Edits to a minibinder against a fibroblast growth factor

The target was a fibroblast growth factor from Astrocoeniina.

Target sequence: MTSQQITTNVVRRTKLHSRKGFLLRVTDDLVEGSQDYDNDVYTTLQMASVAPGEVVIRGEVSNKYIGMDSNGNIVTYNSLLEDCIFKEHQHTNGYSSFESKPHSGWFLALTNDGKAKPGPKSARGHRAVEFLPSSV

Starting binder sequence: MDEKFIKKIENQFKHIKTIIILLQLLLDVLQDDDDDDDGDGSSSSDKKKRKERKQDKIQRYLRQLMRELKELIQ

Nothing was measured experimentally, and all structures and effects on binding are computational predictions.

With K14R+L25M+Y61Q+R67A included, the binder was predicted to fall far short of the starting design, then the best design so far. Binder Leu25 had rested against target His17, Tyr95 and Leu132, whereas methionine kept His17 and turned toward Gly21. Ala67 lost the salt bridge to target Asp38, Arg14 only grazed target Val136, and Gln61 met target Tyr37 and Asp38 in a shifted pose. The lost hydrophobic and ionic contacts were both plausible causes.

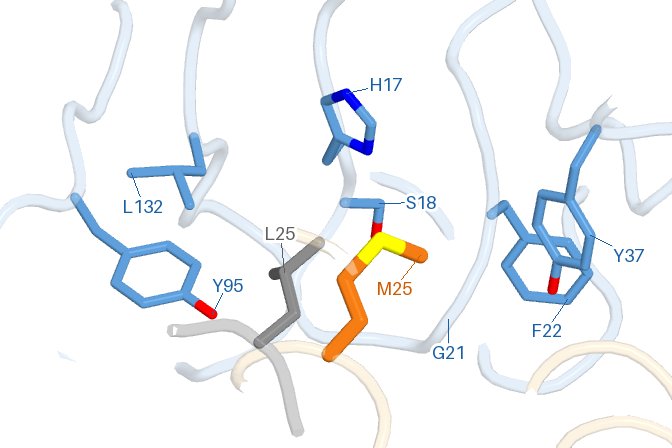
L25M is shown near target His17, Gly21, Tyr95 and Leu132, with the old side chain gray, the new one orange and target residues blue. Here and below, any dashes link polar atoms that lie close in one sampled model; the text follows the consensus of the predictions, so the two can differ.

The L25A+R60A mutant was expected to bind much less avidly than the best design so far, and it could not be placed reliably on the target. Alanine is too short to fill the space of binder Leu25, or to reproduce the hydrogen bond from binder Arg60 to the backbone of target Gly21. Either loss may have removed an anchor.

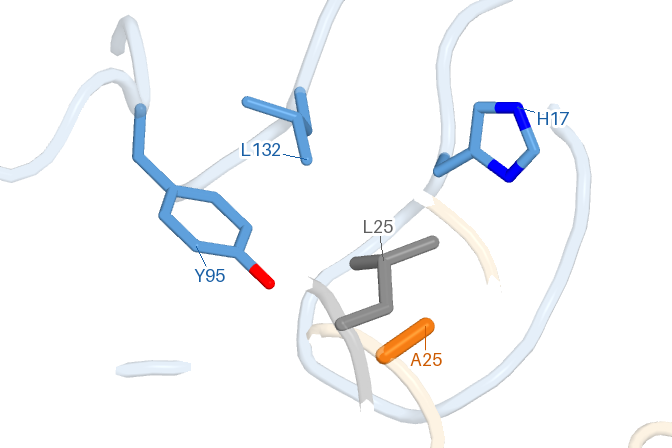
L25A is shown with target His17, Tyr95 and Leu132.

The next step, D34E+D35E+D37P+R53M, greatly hurt predicted binding. Binder Asp37 had paired with target Lys20 and hydrogen-bonded to the backbone of Arg127 and Ala128, but proline merely lay against Arg127. The longer glutamates at 34 and 35 made no lasting contact, while Met53 still reached target Asn112. The binder's acidic loop seemed to depend on where its carboxylates sat as well as on their charge.

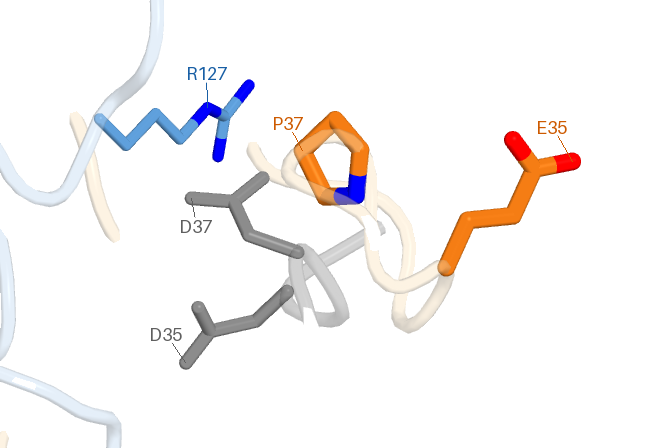
D37P and D35E are shown near target Arg127, with the old binder laid onto the new pose.

The computed effect of K14D+Y61L on affinity was strongly detrimental. Binder Lys14 had leaned on target Val136, and the shorter, oppositely charged aspartate lost that contact. Leu61 sat closer against target Tyr37 than the tyrosine had, but the pose moved and binder Leu25 left target Leu132.

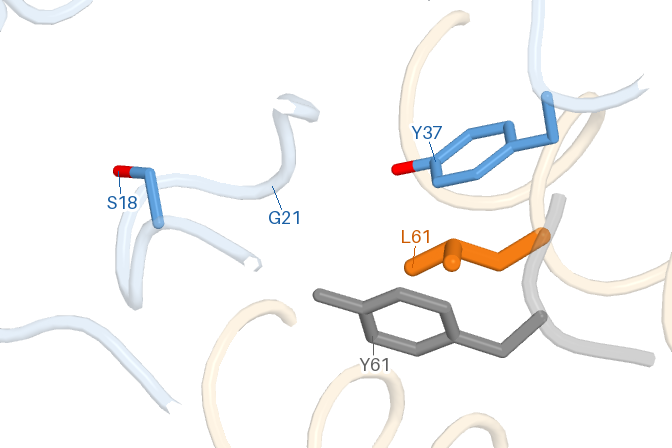
Y61L is shown with target Ser18, Gly21 and Tyr37.

Carrying Y61I+Q64R, the binder was predicted to underperform the best design so far by a wide margin. Ile61 contacted target Tyr37, and Arg64 replaced a hydrogen bond to target Asp38 with a salt bridge. Yet the pose shifted again, drawing binder Leu25 off target Tyr95 and Leu132. Such a shift had accompanied each replacement of binder Tyr61, suggesting that its ring helped to set the pose despite little direct contact.

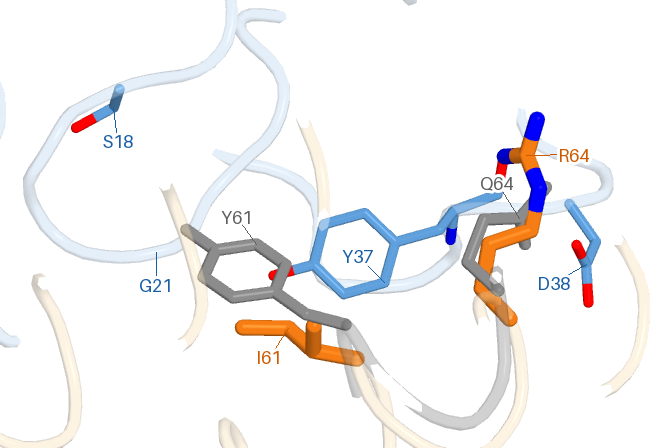
Q64R and Y61I are shown with target Ser18, Gly21, Tyr37 and Asp38.

The Q24L+R53D mutant was expected to bind far more weakly, and no dependable complex emerged. Binder Gln24 had only brushed target Leu132, while binder Arg53 had lain against target Asn112. Aspartate at 53 shortened the side chain and added negative charge to a binder already bearing a very acidic loop, which may have been unfavorable.

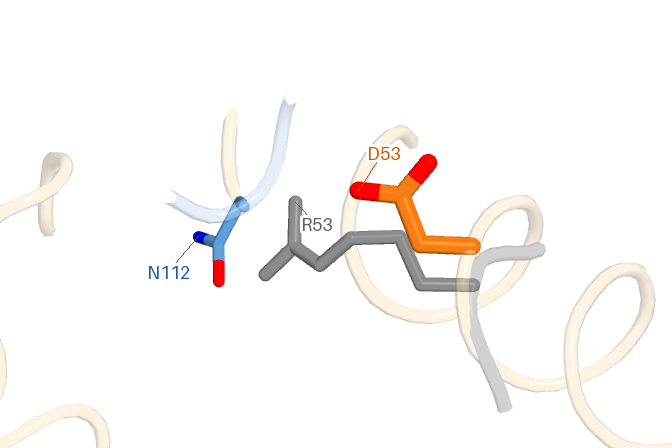
R53D is shown beside target Asn112.

The following step, D38E+R53G, severely harmed predicted binding and also left the binder's position uncertain. Binder Asp38 had hydrogen-bonded to target Asn112 and paired with Lys117, a geometry that a longer side chain might not preserve. Glycine at 53 removed the other contact with Asn112 and may have loosened the second helix.

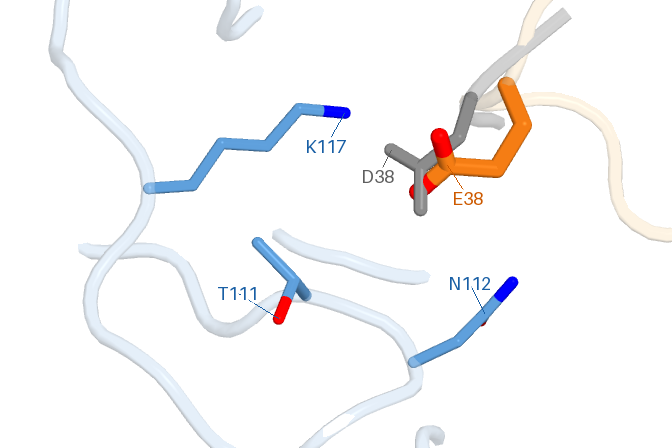
D38E is shown with target Thr111, Asn112 and Lys117.

For T18N+D32E, the predicted effect on affinity was beneficial, and this became the best design so far. Binder position 18 made no stable contact before or after, and Glu32 gave up the aspartate's salt bridges to target Arg19 and Arg127, so the edited residues did not explain the gain. The loop did rearrange, however. Binder Asp38 now paired with target Lys20 and bonded to the backbone of Arg127 and Ala128, while binder Asp37 bonded to target Asn112. Both edits were carried forward.

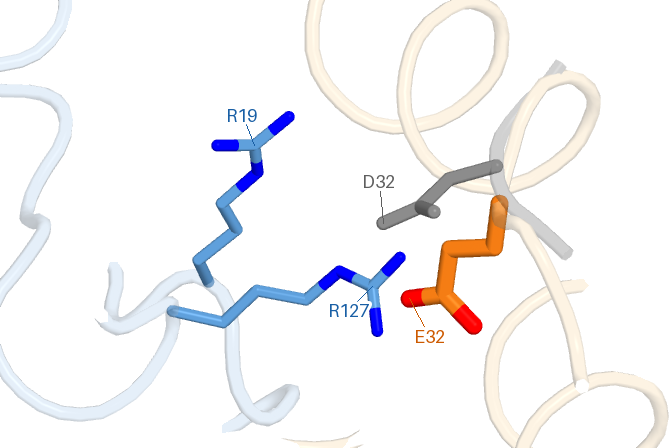
D32E is shown with target Arg19 and Arg127.

Once D37Q+K57L was included, the binder was predicted to lag far behind the new best design so far. Neutral Gln37 lost the aspartate's salt bridge to target Lys20 and its hydrogen bond to Asn112. Leu57 stayed against target Gly21 but, lacking the lysine's amino group, could not bond to the backbone of Arg19.

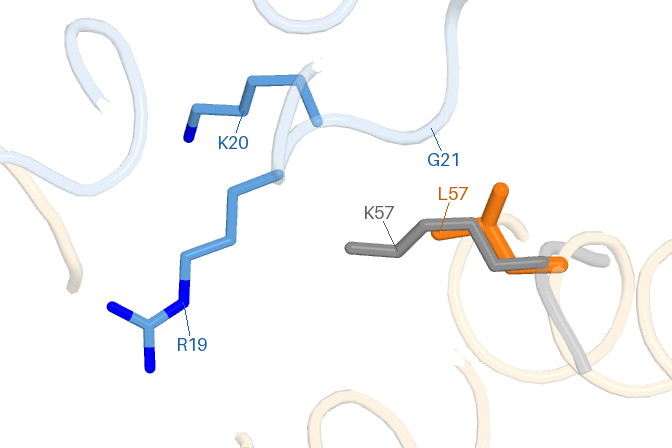
K57L is shown with target Arg19, Lys20 and Gly21.

The D37W+Y61F mutant was expected to bind much less tightly, and its placement was unreliable. Tryptophan put a bulky, uncharged ring where binder Asp37 had met target Lys20. Phenylalanine removed only the hydroxyl of binder Tyr61, although the effect of that smaller change could not be separated.

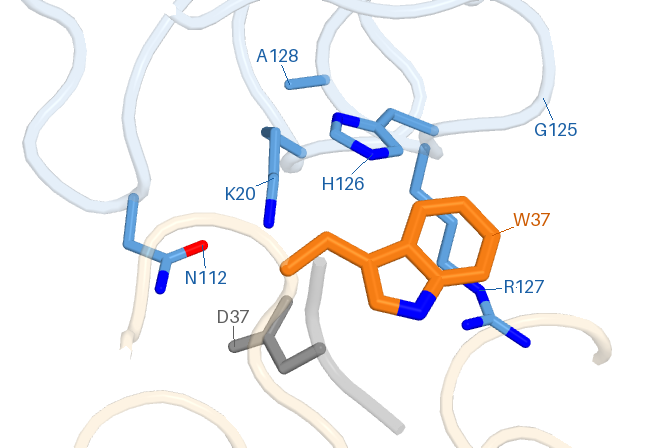
D37W is shown with target Lys20, Asn112 and Gly125 to Ala128.

Another step, D33E+D37Y, hurt predicted binding. Glu33 lost a marginal contact with target Arg127. Tyr37 lay along target Gly125, His126 and Arg127, but the salt bridge to Lys20 was gone and binder Asp38 lost its hold on Arg127. Added aromatic surface apparently did not replace charge pairing at this basic patch.

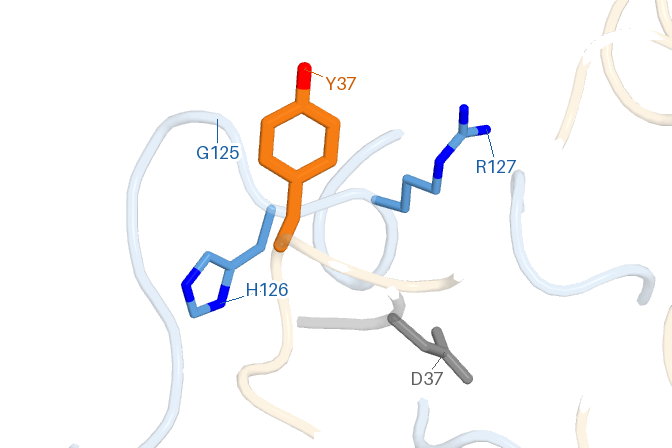
D37Y is shown with target Gly125, His126 and Arg127, with the old binder laid onto the new pose.

No appreciable effect on affinity was predicted for K17H+Q24K+D56R+R67K, and the edits were not kept. Binder His17 settled against target Ser134, and Lys24 stretched across target Tyr95 and Leu132 to bond with the backbone of Asn93. Lys67 retained the salt bridge to target Asp38, and Arg56 made no lasting contact. These gains may have been offset as binder Asp28 and Lys57 lost their bonds to target Arg19.

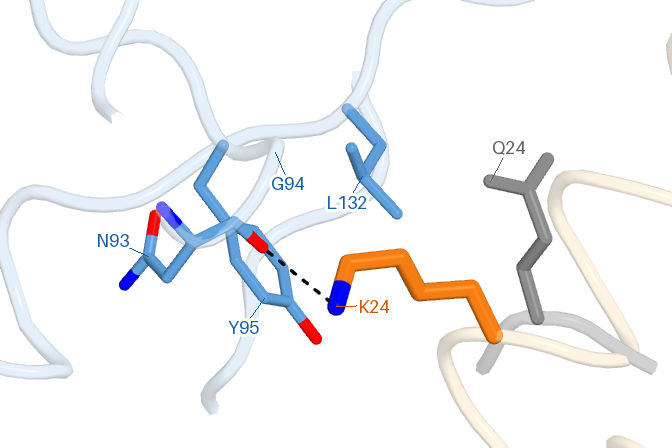
Q24K is shown with target Asn93, Gly94, Tyr95 and Leu132.

With E32L+K57R present, the binder was predicted to perform far below the best design so far. Leu32, like the glutamate, hardly reached the target. Arg57 bonded to the backbone of target Lys20 instead of Arg19 and brought its positive charge near target Arg127, while binder Asp37 lost its salt bridge. Repulsion and the removal of a loop acid may both have contributed.

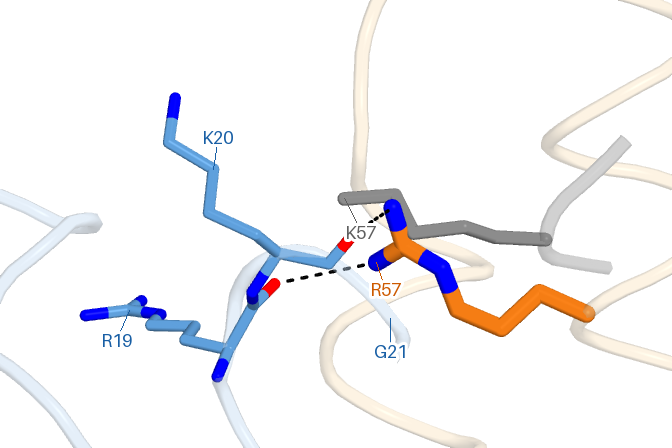
K57R is shown with target Arg19, Lys20 and Gly21.

The D28W+R60K mutant was expected to bind less avidly. Binder Asp28 had formed a salt bridge with target Arg19 and a hydrogen bond with Tyr95. Tryptophan extended to target Glu130, Phe131 and Leu132 but made neither bond. Lys60 kept the bond to target Gly21 and lost contact with Gln35. A broader surface at 28 seemingly did not make up for these losses.

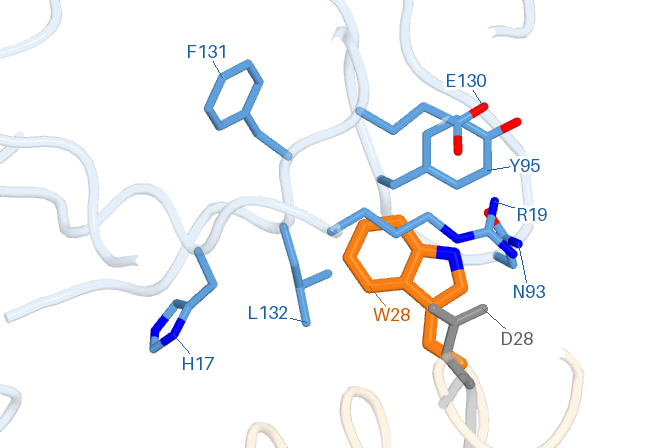
D28W is shown with target Arg19, Tyr95, Glu130, Phe131 and Leu132.

The step introducing K57W+R67K greatly weakened predicted binding. Trp57 covered target Lys20 and Gly21 without bonding to the Arg19 backbone, binder Asp28 lost Arg19, and Lys67 only grazed target Asp38. Since R67K and the loss of those Arg19 bonds had been tolerated in an earlier step, the bulk of tryptophan was the likelier cause.

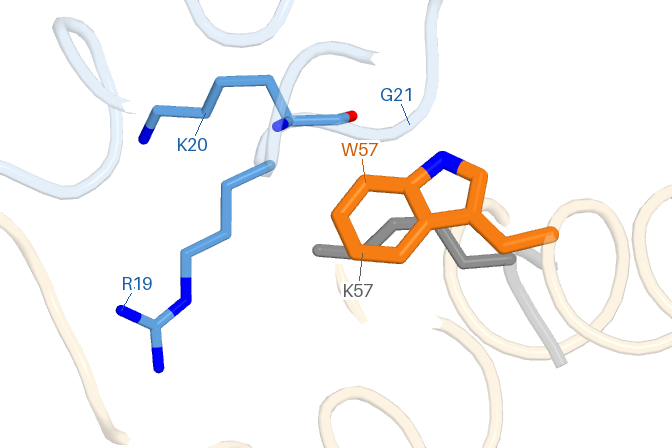
K57W is shown with target Arg19, Lys20 and Gly21.

The modelled effect of I21Y+D28L+D38T+R67Q on affinity was severely detrimental, and no trustworthy arrangement was found. Tyrosine may have crowded the site that binder Ile21 occupied among target His17, Leu132 and Ser134. The other edits removed the charges that had paired with target Arg19, Lys20 and Asp38, so no single cause could be assigned.

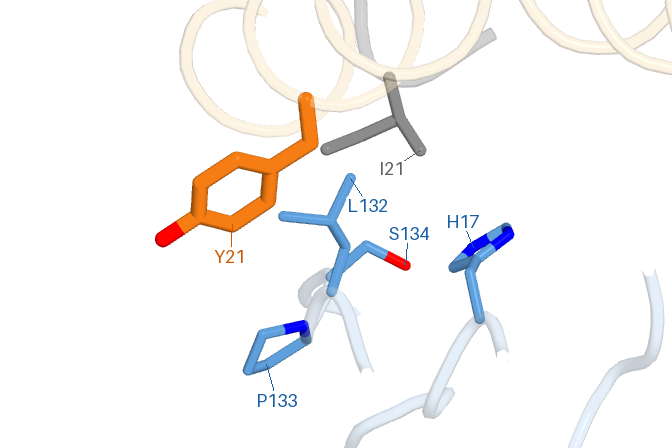
I21Y is shown with target His17, Leu132, Pro133 and Ser134.

As long as D28M+R53A was included, the binder was predicted to trail the best design so far badly. Met28 still touched target Arg19 and Tyr95 but lacked the aspartate's polar bonds, and Ala53 no longer reached target Asn112. Every variant replacing binder Asp28 or Arg53 had fared poorly, though always alongside other edits.

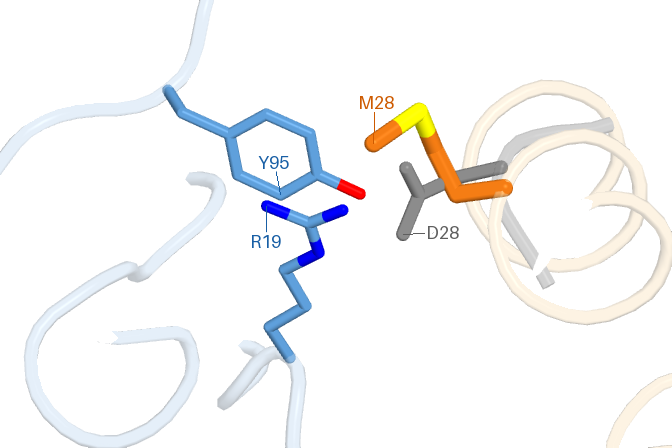
D28M is shown with target Arg19 and Tyr95.

The Q31A+R67K mutant was expected to bind about as well as the best design so far, and it was not adopted. Binder position 31 made no stable contact with either side chain. Lys67 preserved the arginine's contact and salt bridge with target Asp38, suggesting that either positive residue could serve there.

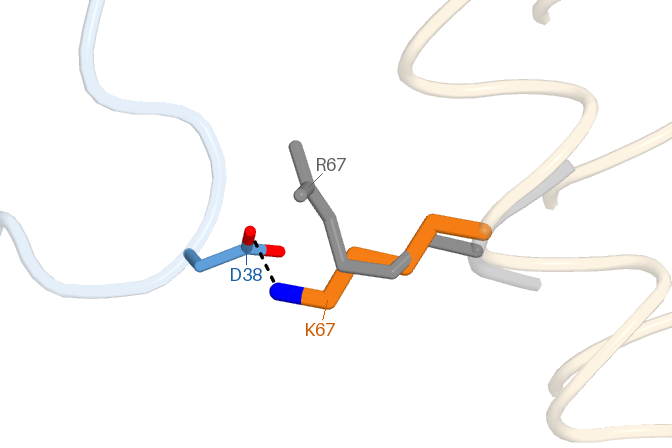
R67K is shown beside target Asp38.

The next step, F5E+K17F+Q24K+R67K, helped predicted binding and became the best design so far. Binder position 5 remained away from the interface. Phe17 lay against target Ser134, whereas the lysine had only skimmed Ser135. Lys24 again spanned target Tyr95 and Leu132 and bonded to the Asn93 backbone, and Lys67 kept its salt bridge. Binder Lys14 and Asn18 also engaged target Ser135, although Ile21 lost His17 and Ser134. Because Q24K and R67K had appeared together in a neutral step, Phe17 or Glu5 may have made the difference, but neither was tested alone.

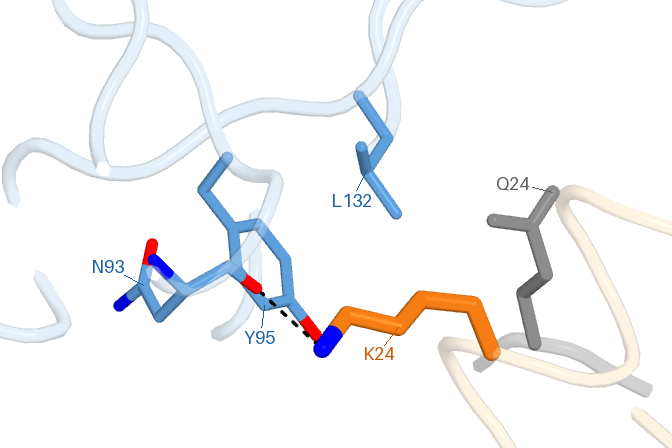
Q24K is shown with target Asn93, Tyr95 and Leu132.

This design was the best overall. It carried F5E+K17F+T18N+Q24K+D32E+R67K, had a confidently modelled interface and was predicted to bind better than the starting design.

Final binder sequence: MDEKEIKKIENQFKHIFNIIILLKLLLDVLQEDDDDDDGDGSSSSDKKKRKERKQDKIQRYLRQLMKELKELIQ

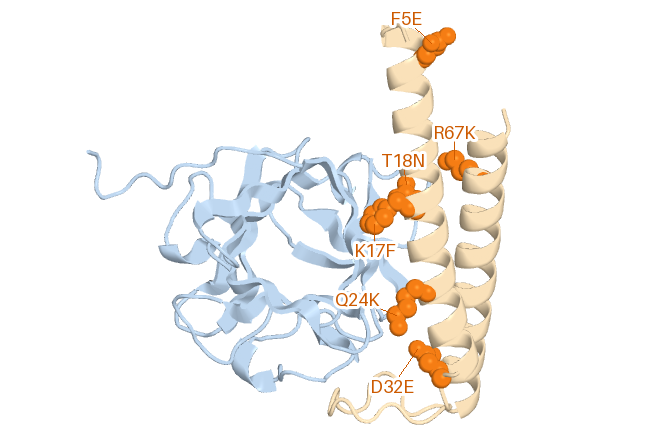
The final complex is shown with the target pale blue, the binder pale orange and the side chains that differ from the start as orange spheres.

Taken together, the predictions favored a first helix with aliphatic residues, Ile21 and Leu25, against the target surface formed by His17, Tyr95 and Leu132. Around them, binder Asp28 offered a hydrogen bond to target Tyr95, and the long side chain of Lys24 reached the Asn93 backbone. Binder Lys14, Phe17 and Asn18 lined target Ser134 to Val136 with a mixture of surface contact and backbone hydrogen bonds.

In the binder's loop, the predictions favored aspartates at 37 and 38, near the basic patch of target Lys20 and Arg127, although only Asp38 kept steady contact in the final model. On the second helix, they favored Arg53 against target Asn112, Lys57 and Arg60 at target Gly21, Tyr61 and Gln64 at target Tyr37, and lysine or arginine at 67 opposite target Asp38.

The predictions disfavored designs that removed the acids at binder 28, 37 or 38, replaced Leu25, Arg53, Lys57 or Tyr61, or put large rings at 21, 28, 37 or 57. Since edits always came in groups, these preferences were inferences. Added local contact was repeatedly insufficient when the pose shifted or polar bonds were lost.